The starting design is a 90-residue minibinder that lays two helices against a bacterial DUF3795 domain-containing protein. All structures and effects on binding here are computational predictions, not measurements.

Target sequence: MGGERIVAYCGVVCNKCPAYIATQKNDDNMRRDIAKRWSEMYGSEIKPEYVNCDGCNTESERRIDFTNQCQIRLCGMAKDIPNCAFCDDYPCDKLDEIFKSNPTSKNTLDEIRNR

Starting binder: DKIIIIILLILLFIEFMKEKKQKFEQFKQEQRQEFEEIQKQNQQLPEEEREELREEFEQMQQNEQAMFKMFMMNMKRKFLKIILEIIRRD

The binder's first helix rests F24 and F27 on target M41. Its second helix makes most of the contacts: E64 pairs with target R37, while M67, F68, M70 and F71 cover a hydrophobic surface formed by target W38, M41, Y42, F66 and I98. Alongside, binder K69 pairs with target E97, and binder N74, R77 and K78 hydrogen-bond to target Q69.

## Step 1: F71V

As for F71V, the binder is predicted to bind about as well as before. Valine keeps the ring's contact with target Y42 and also touches target F66, so a smaller hydrophobic side chain seems adequate. The edit is not kept.

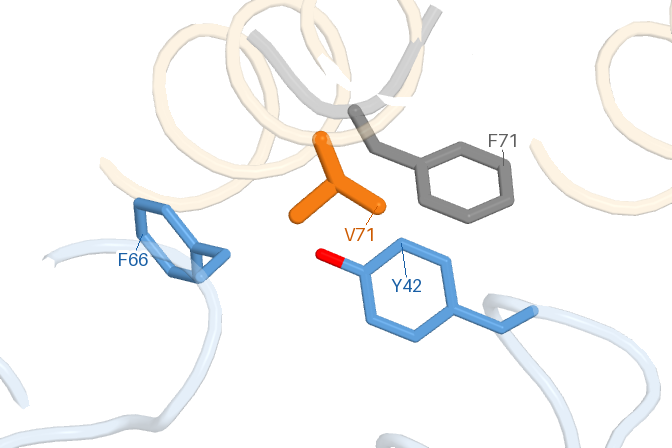
F71V beside target Y42 and F66, with the old side chain gray, the new one orange and target residues blue. Throughout, dashed lines are the polar contacts of just the one model drawn; the text goes by what most predictions agree on, which may be fewer bonds.

## Step 2: N74Y+K78Q

If N74Y+K78Q is built in, the target is expected to find the binder an essentially unchanged partner. Position 74 trades a hydrogen bond to target Q69 for packing against target F66 and Q69, while glutamine at 78 hydrogen-bonds to that same Q69, as lysine did. The exchange looks even, and the starting design stays.

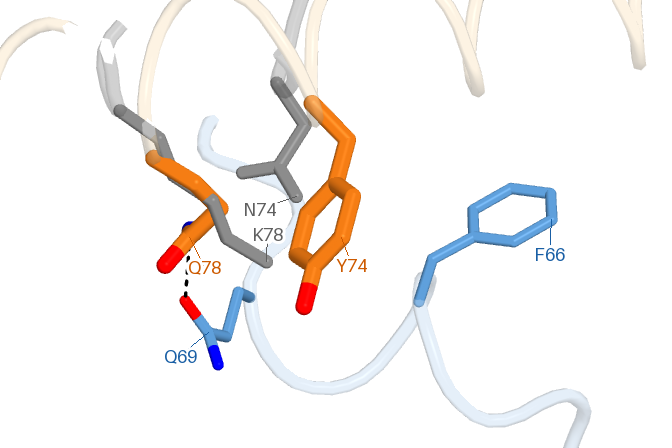
N74Y+K78Q with target F66 and Q69.

## Step 3: E64A+K78A

Predicted affinity for the E64A+K78A variant goes down sharply. The binder can no longer be placed reliably, and the pair is dropped. Alanine can supply neither E64's salt bridge to target R37 nor K78's hydrogen bond to target Q69. I suspect the salt bridge matters more, though the edits are not tested apart.

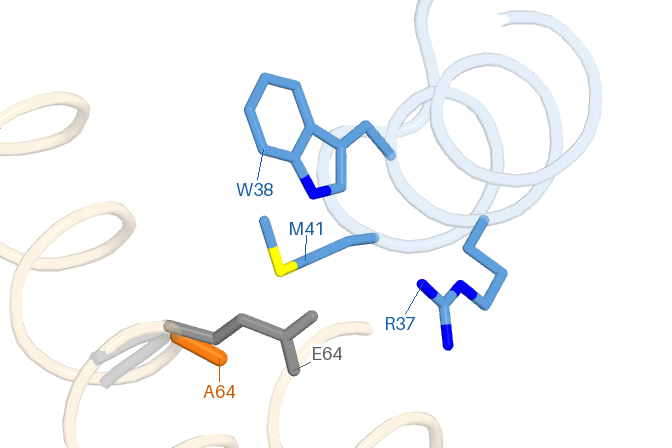
E64A with target R37, W38 and M41.

## Step 4: M67D

With M67D, computed binding comes out far weaker than for the best design so far, and the edit is discarded. Methionine lies against target W38, M41 and F66; with aspartate, no trustworthy complex emerges. The likely cost is losing that packing while pushing a short, charged side chain out of water into greasy surroundings.

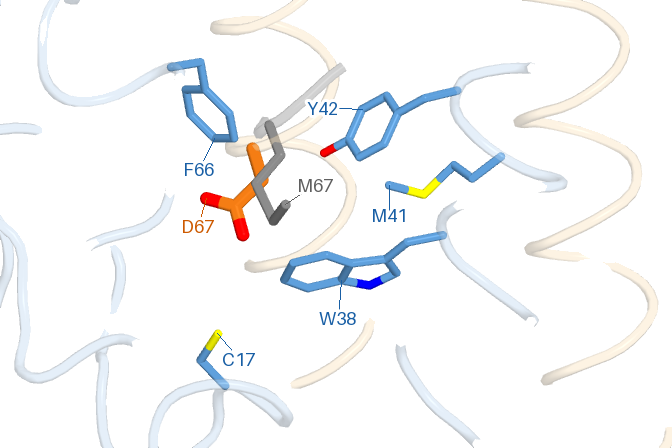
M67D among target C17, W38, M41, Y42 and F66.

## Step 5: Q65R

The Q65R variant is predicted to bind the target better, and becomes the best design so far. Glutamine rested against target S101, whereas arginine only grazes it. Elsewhere, binder K20 gains packing with target Y42 and binder Q62 with target N102, while binder Q31 and M60 let go of target R37. These mixed shifts don't clearly explain the gain.

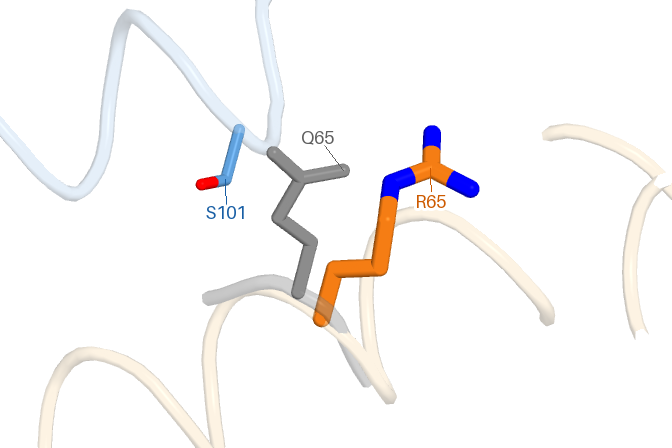
Q65R beside target S101.

## Step 6: K76R

If I had to sum up the predicted effect of K76R in a word, it'd be neutral. Neither side chain makes a lasting contact with the target, and the charge is the same. Lysine stays.

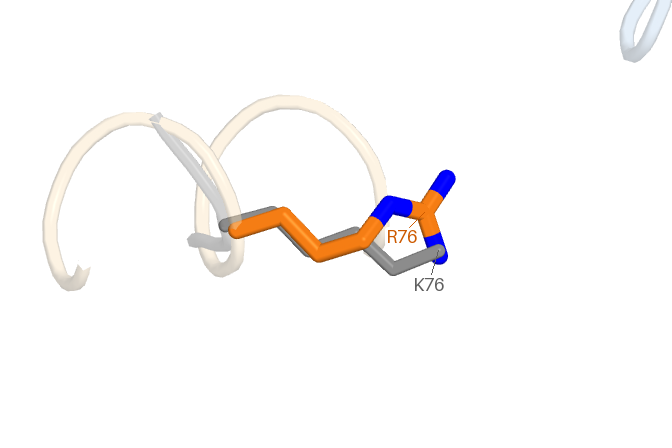
K76R, with no target residue near enough to draw.

## Step 7: Q59A+F71M

As for Q59A+F71M, modelled binding ends up about where it was. Alanine at 59 still touches target K16 but loses target T104, and methionine at 71 leans on target F66 instead of Y42. Binder M75 picks up target Y42, so neighbouring hydrophobic residues may be covering for one another. Neither edit is retained.

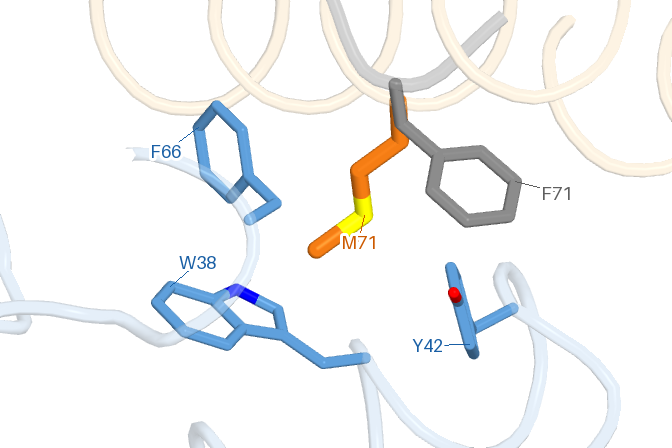
F71M with target W38, Y42 and F66.

## Step 8: K23E+E64R

Put K23E+E64R into this binder, and the target is predicted to find it a far looser partner. Beforehand, binder K23 touches target G43, while binder E64 sits against target P18, pairs with target R37 and hydrogen-bonds to target W38. Afterwards the docking is too uncertain to read. Arginine at 64 would face another arginine, and glutamate at 23 would lie near target E40, so either reversal could bring repulsion. Both are dropped.

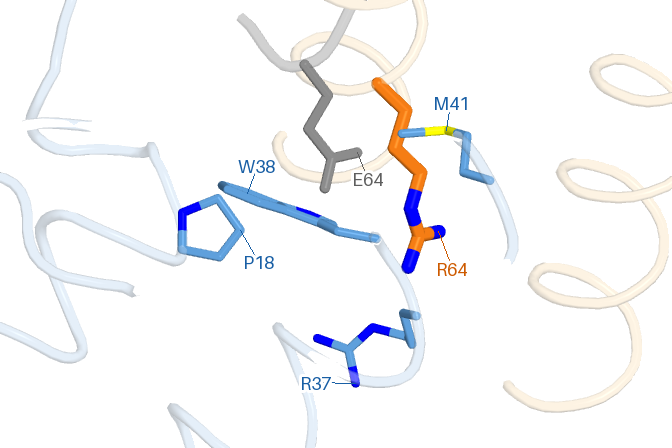
E64R with target P18, R37, W38 and M41.

## Step 9: R65V+F71M

Predicted affinity for R65V+F71M goes down, and the pair is set aside. Valine rests on target S101, which arginine only brushed, and methionine extends position 71's reach from target Y42 to W38 and F66 as well. However, binder K20 loses its hold on target Y42. Since F71M was tolerated alongside Q59A, losing R65 is the likelier cause.

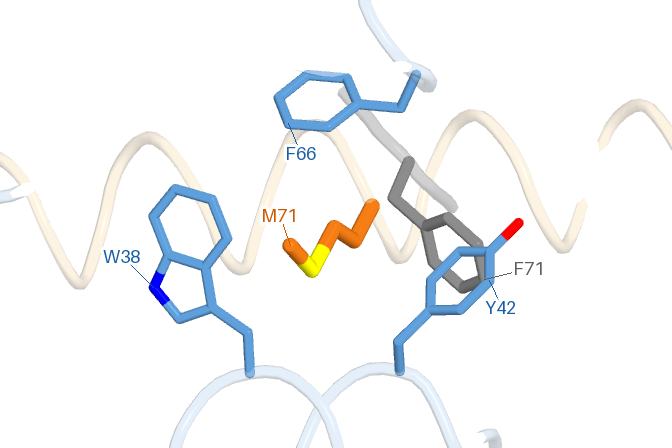
F71M beside target W38, Y42 and F66.

## Step 10: F24I+K69N

With F24I+K69N, computed binding comes out about level with the best design so far. Position 24 loses touch with target M41, and position 69 swaps its salt bridge to target E97 for a hydrogen bond to target S101. Neither original contact appears essential, but the edits are not carried forward.

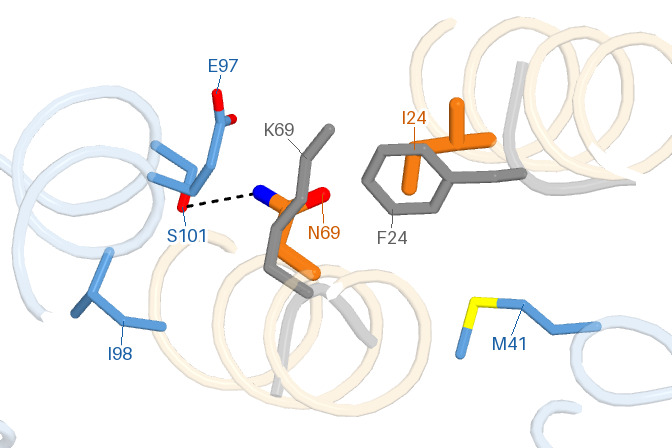
F24I+K69N with target M41, E97, I98 and S101.

## Step 11: K23E+A66L

The K23E+A66L variant is expected to bind the target worse, and is not kept. Position 23 leaves target G43 and hovers by target E40 and M41, bringing two acids near each other. Binder A66 lightly touches target V12, I98, S101 and N102; leucine presses on I98 and N102, and binder Q62 loses a hydrogen bond to target T104. Repulsion, crowding or both could be responsible.

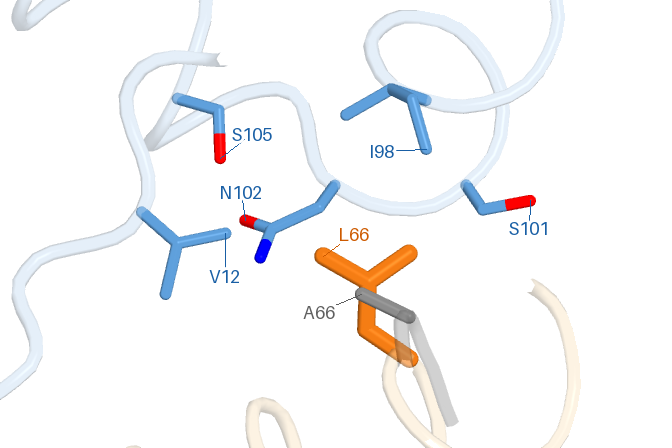
A66L among target V12, I98, S101, N102 and S105.

## Step 12: E64W+N74V

Summed up briefly, the prediction for E64W+N74V is much worse. No dependable bound arrangement is found, and the pair is rejected. Bulky, uncharged tryptophan cannot reproduce glutamate's bonds to target R37 and W38, while valine replaces an asparagine lying against target Q69. Position 74 accepted tyrosine earlier, so my suspicion falls mainly on 64.

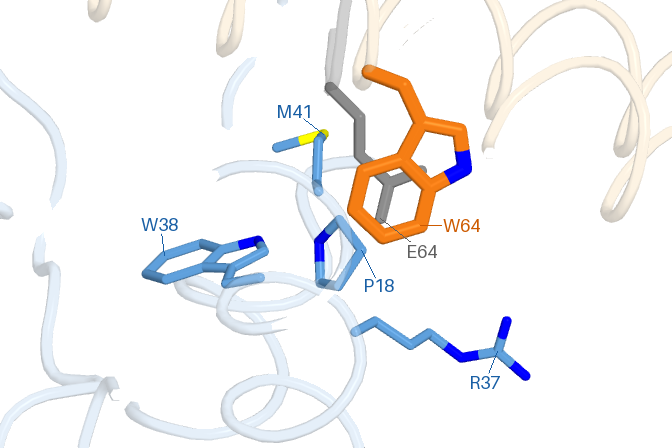
E64W with target P18, R37, W38 and M41.

## Step 13: K78E

As for K78E, the binder ends up with about the same predicted affinity. Lysine only skims target Q69 in this design, and glutamate finds no stable partner. Tolerance of a charge reversal suggests a peripheral position, which points further toward E64A as the trouble in step 3. Lysine remains.

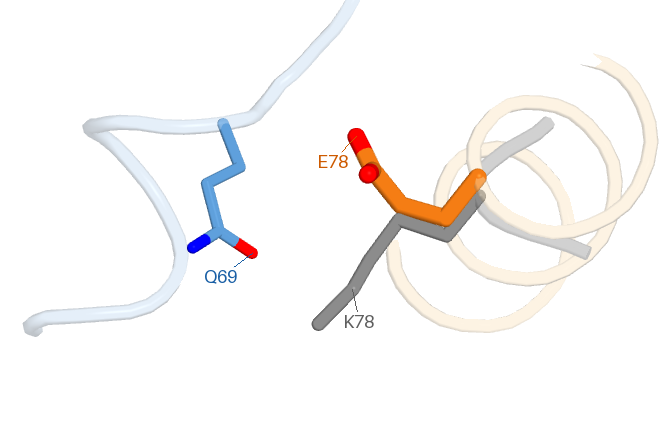
K78E near target Q69.

## Step 14: E56D+K69M

If E56D+K69M is introduced, the target is expected to hold the binder about as tightly as before. Aspartate preserves the salt bridge to target K16 despite its shorter reach. Methionine lies against target E97 where lysine formed an ion pair, again suggesting that this pairing is dispensable. The edits are not adopted.

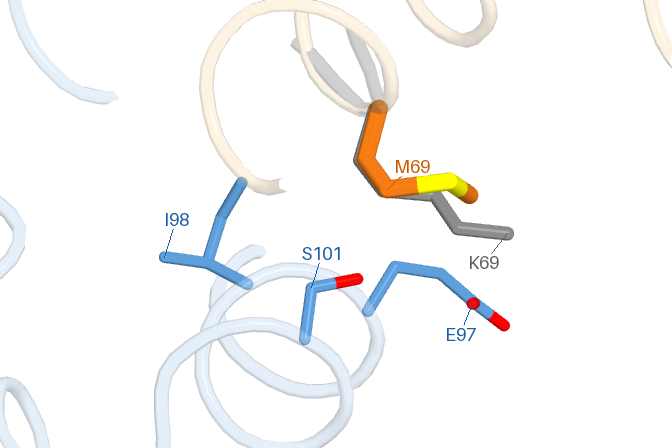
K69M with target E97, I98 and S101.

## Step 15: Q62G+M70I

Predicted affinity for Q62G+M70I goes up, and both edits join Q65R in the best design so far. Glutamine at 62 touched target N102 and P103 and hydrogen-bonded to target T104; glycine instead bonds to N102 through its backbone. Isoleucine at 70 meets the same target F66, C70 and I98 as methionine, and binder R65 gains a hydrogen bond to the backbone of target S101. Glycine may allow a closer approach, or the stiffer isoleucine may cost less to hold in place; the credit can't be divided.

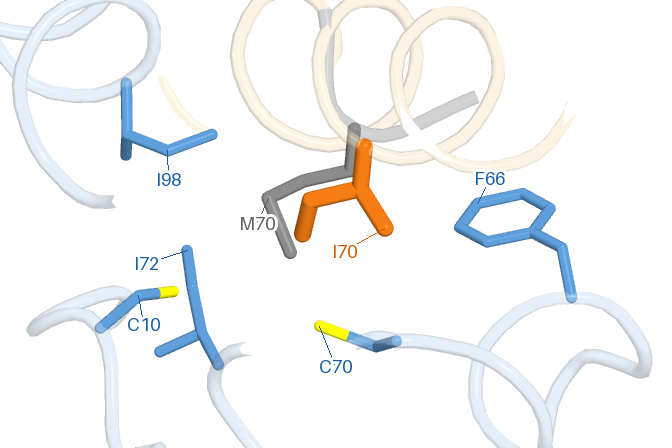
M70I among target C10, F66, C70, I72 and I98.

## Step 16: E30Y+R65S

With E30Y+R65S, modelled binding comes out weaker than for the best design so far. Tyrosine removes a negative charge near target E40 but makes no persistent contact. Serine touches target S101 without arginine's hydrogen bond to its backbone, and the salt bridge from binder E56 to target K16 disappears. As in step 9, the decline accompanies the loss of R65, though another edit is again present. The pair is dropped.

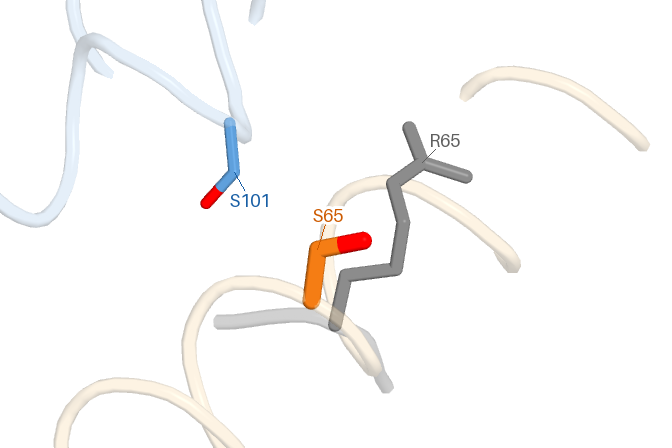
R65S beside target S101.

## Step 17: K23R+F71Y

The K23R+F71Y variant binds the target better in the prediction, and becomes the best design so far. Lysine at 23 had only glancing contact with target E40 and M41; arginine hydrogen-bonds to the E40 backbone and lies along target M41 and G43. Tyrosine at 71 keeps target Y42 and adds target F66. Arginine's broad guanidinium group suits a backbone carbonyl, but either edit could supply the gain.

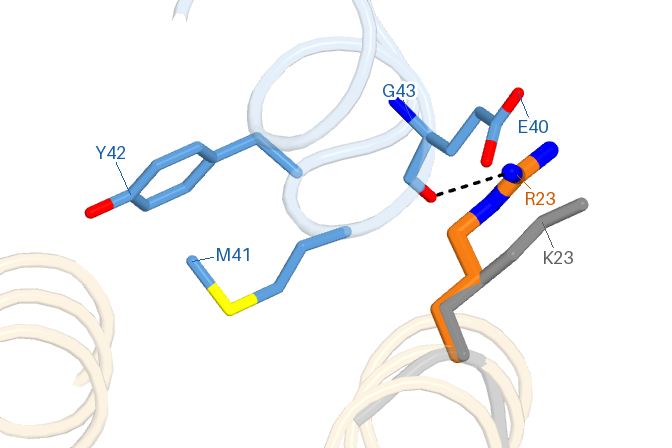
K23R with target E40, M41, Y42 and G43.

## Step 18: E64K+A66L

If I had to sum up the computed result for E64K+A66L, it'd be far worse. Lysine at 64 touches only target M41, giving up the salt bridge to target R37, the hydrogen bond to target W38 and packing with target P18. Leucine at 66 presses on target I98, where alanine sat lightly among target V12, I98 and N102. Losing the acid probably dominates, although A66L also featured in an earlier decline. Neither is kept.

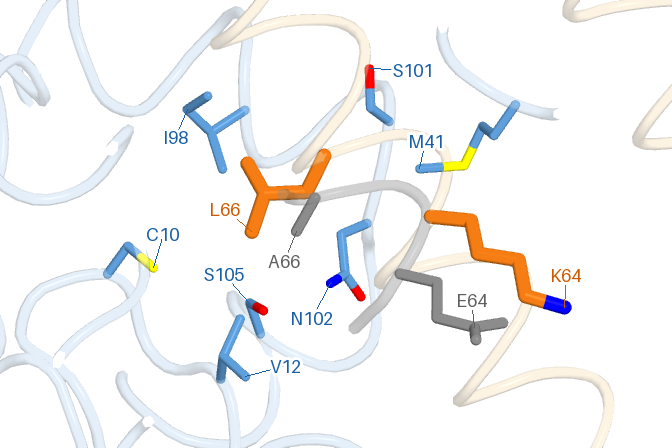
E64K+A66L with target V12, M41, I98, S101 and N102.

## The resulting design

The best design overall comes from step 17 and carries K23R+Q62G+Q65R+M70I+F71Y. It is predicted to bind far better than the start, with a confidently modelled interface.

Final binder: DKIIIIILLILLFIEFMKEKKQRFEQFKQEQRQEFEEIQKQNQQLPEEEREELREEFEQMQGNERAMFKIYMMNMKRKFLKIILEIIRRD

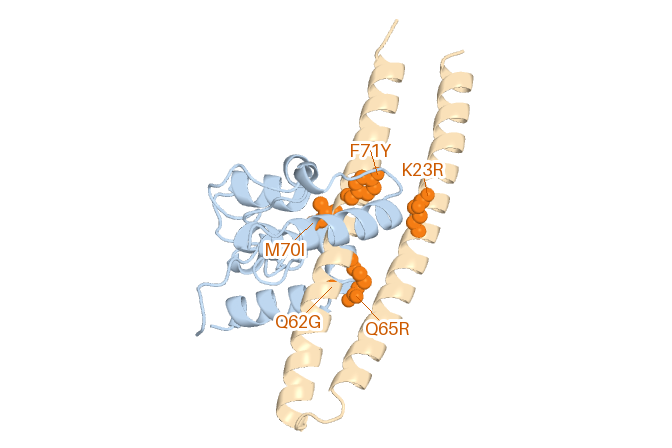
The final complex, with the target pale blue, the binder pale orange and side chains that differ from the start as orange spheres.

## What this target wants

The predictions favor a hydrophobic helix face with an acidic anchor beside it. Binder M67 covers target W38, I64 and F66, supported by binder F68, I70 and Y71, with some latitude in the side chain at 71. Binder E64 engages target R37 and W38. Every variant replacing it fares far worse, although each carries a second edit.

Around that core, the predictions favor arginine at binder positions 65 and 23, both reaching target backbone, and small residues at 62 and 66 near target N102. Of these preferences, only R65 is supported by a single edit. Binder positions 76 and 78 appear permissive, and the salt bridge from 69 seems optional.

The things to avoid are an acid at binder position 67 and loss of the glutamate at 64, and, less certainly, a short side chain at 65, bulk at 66 or a negative charge at 23.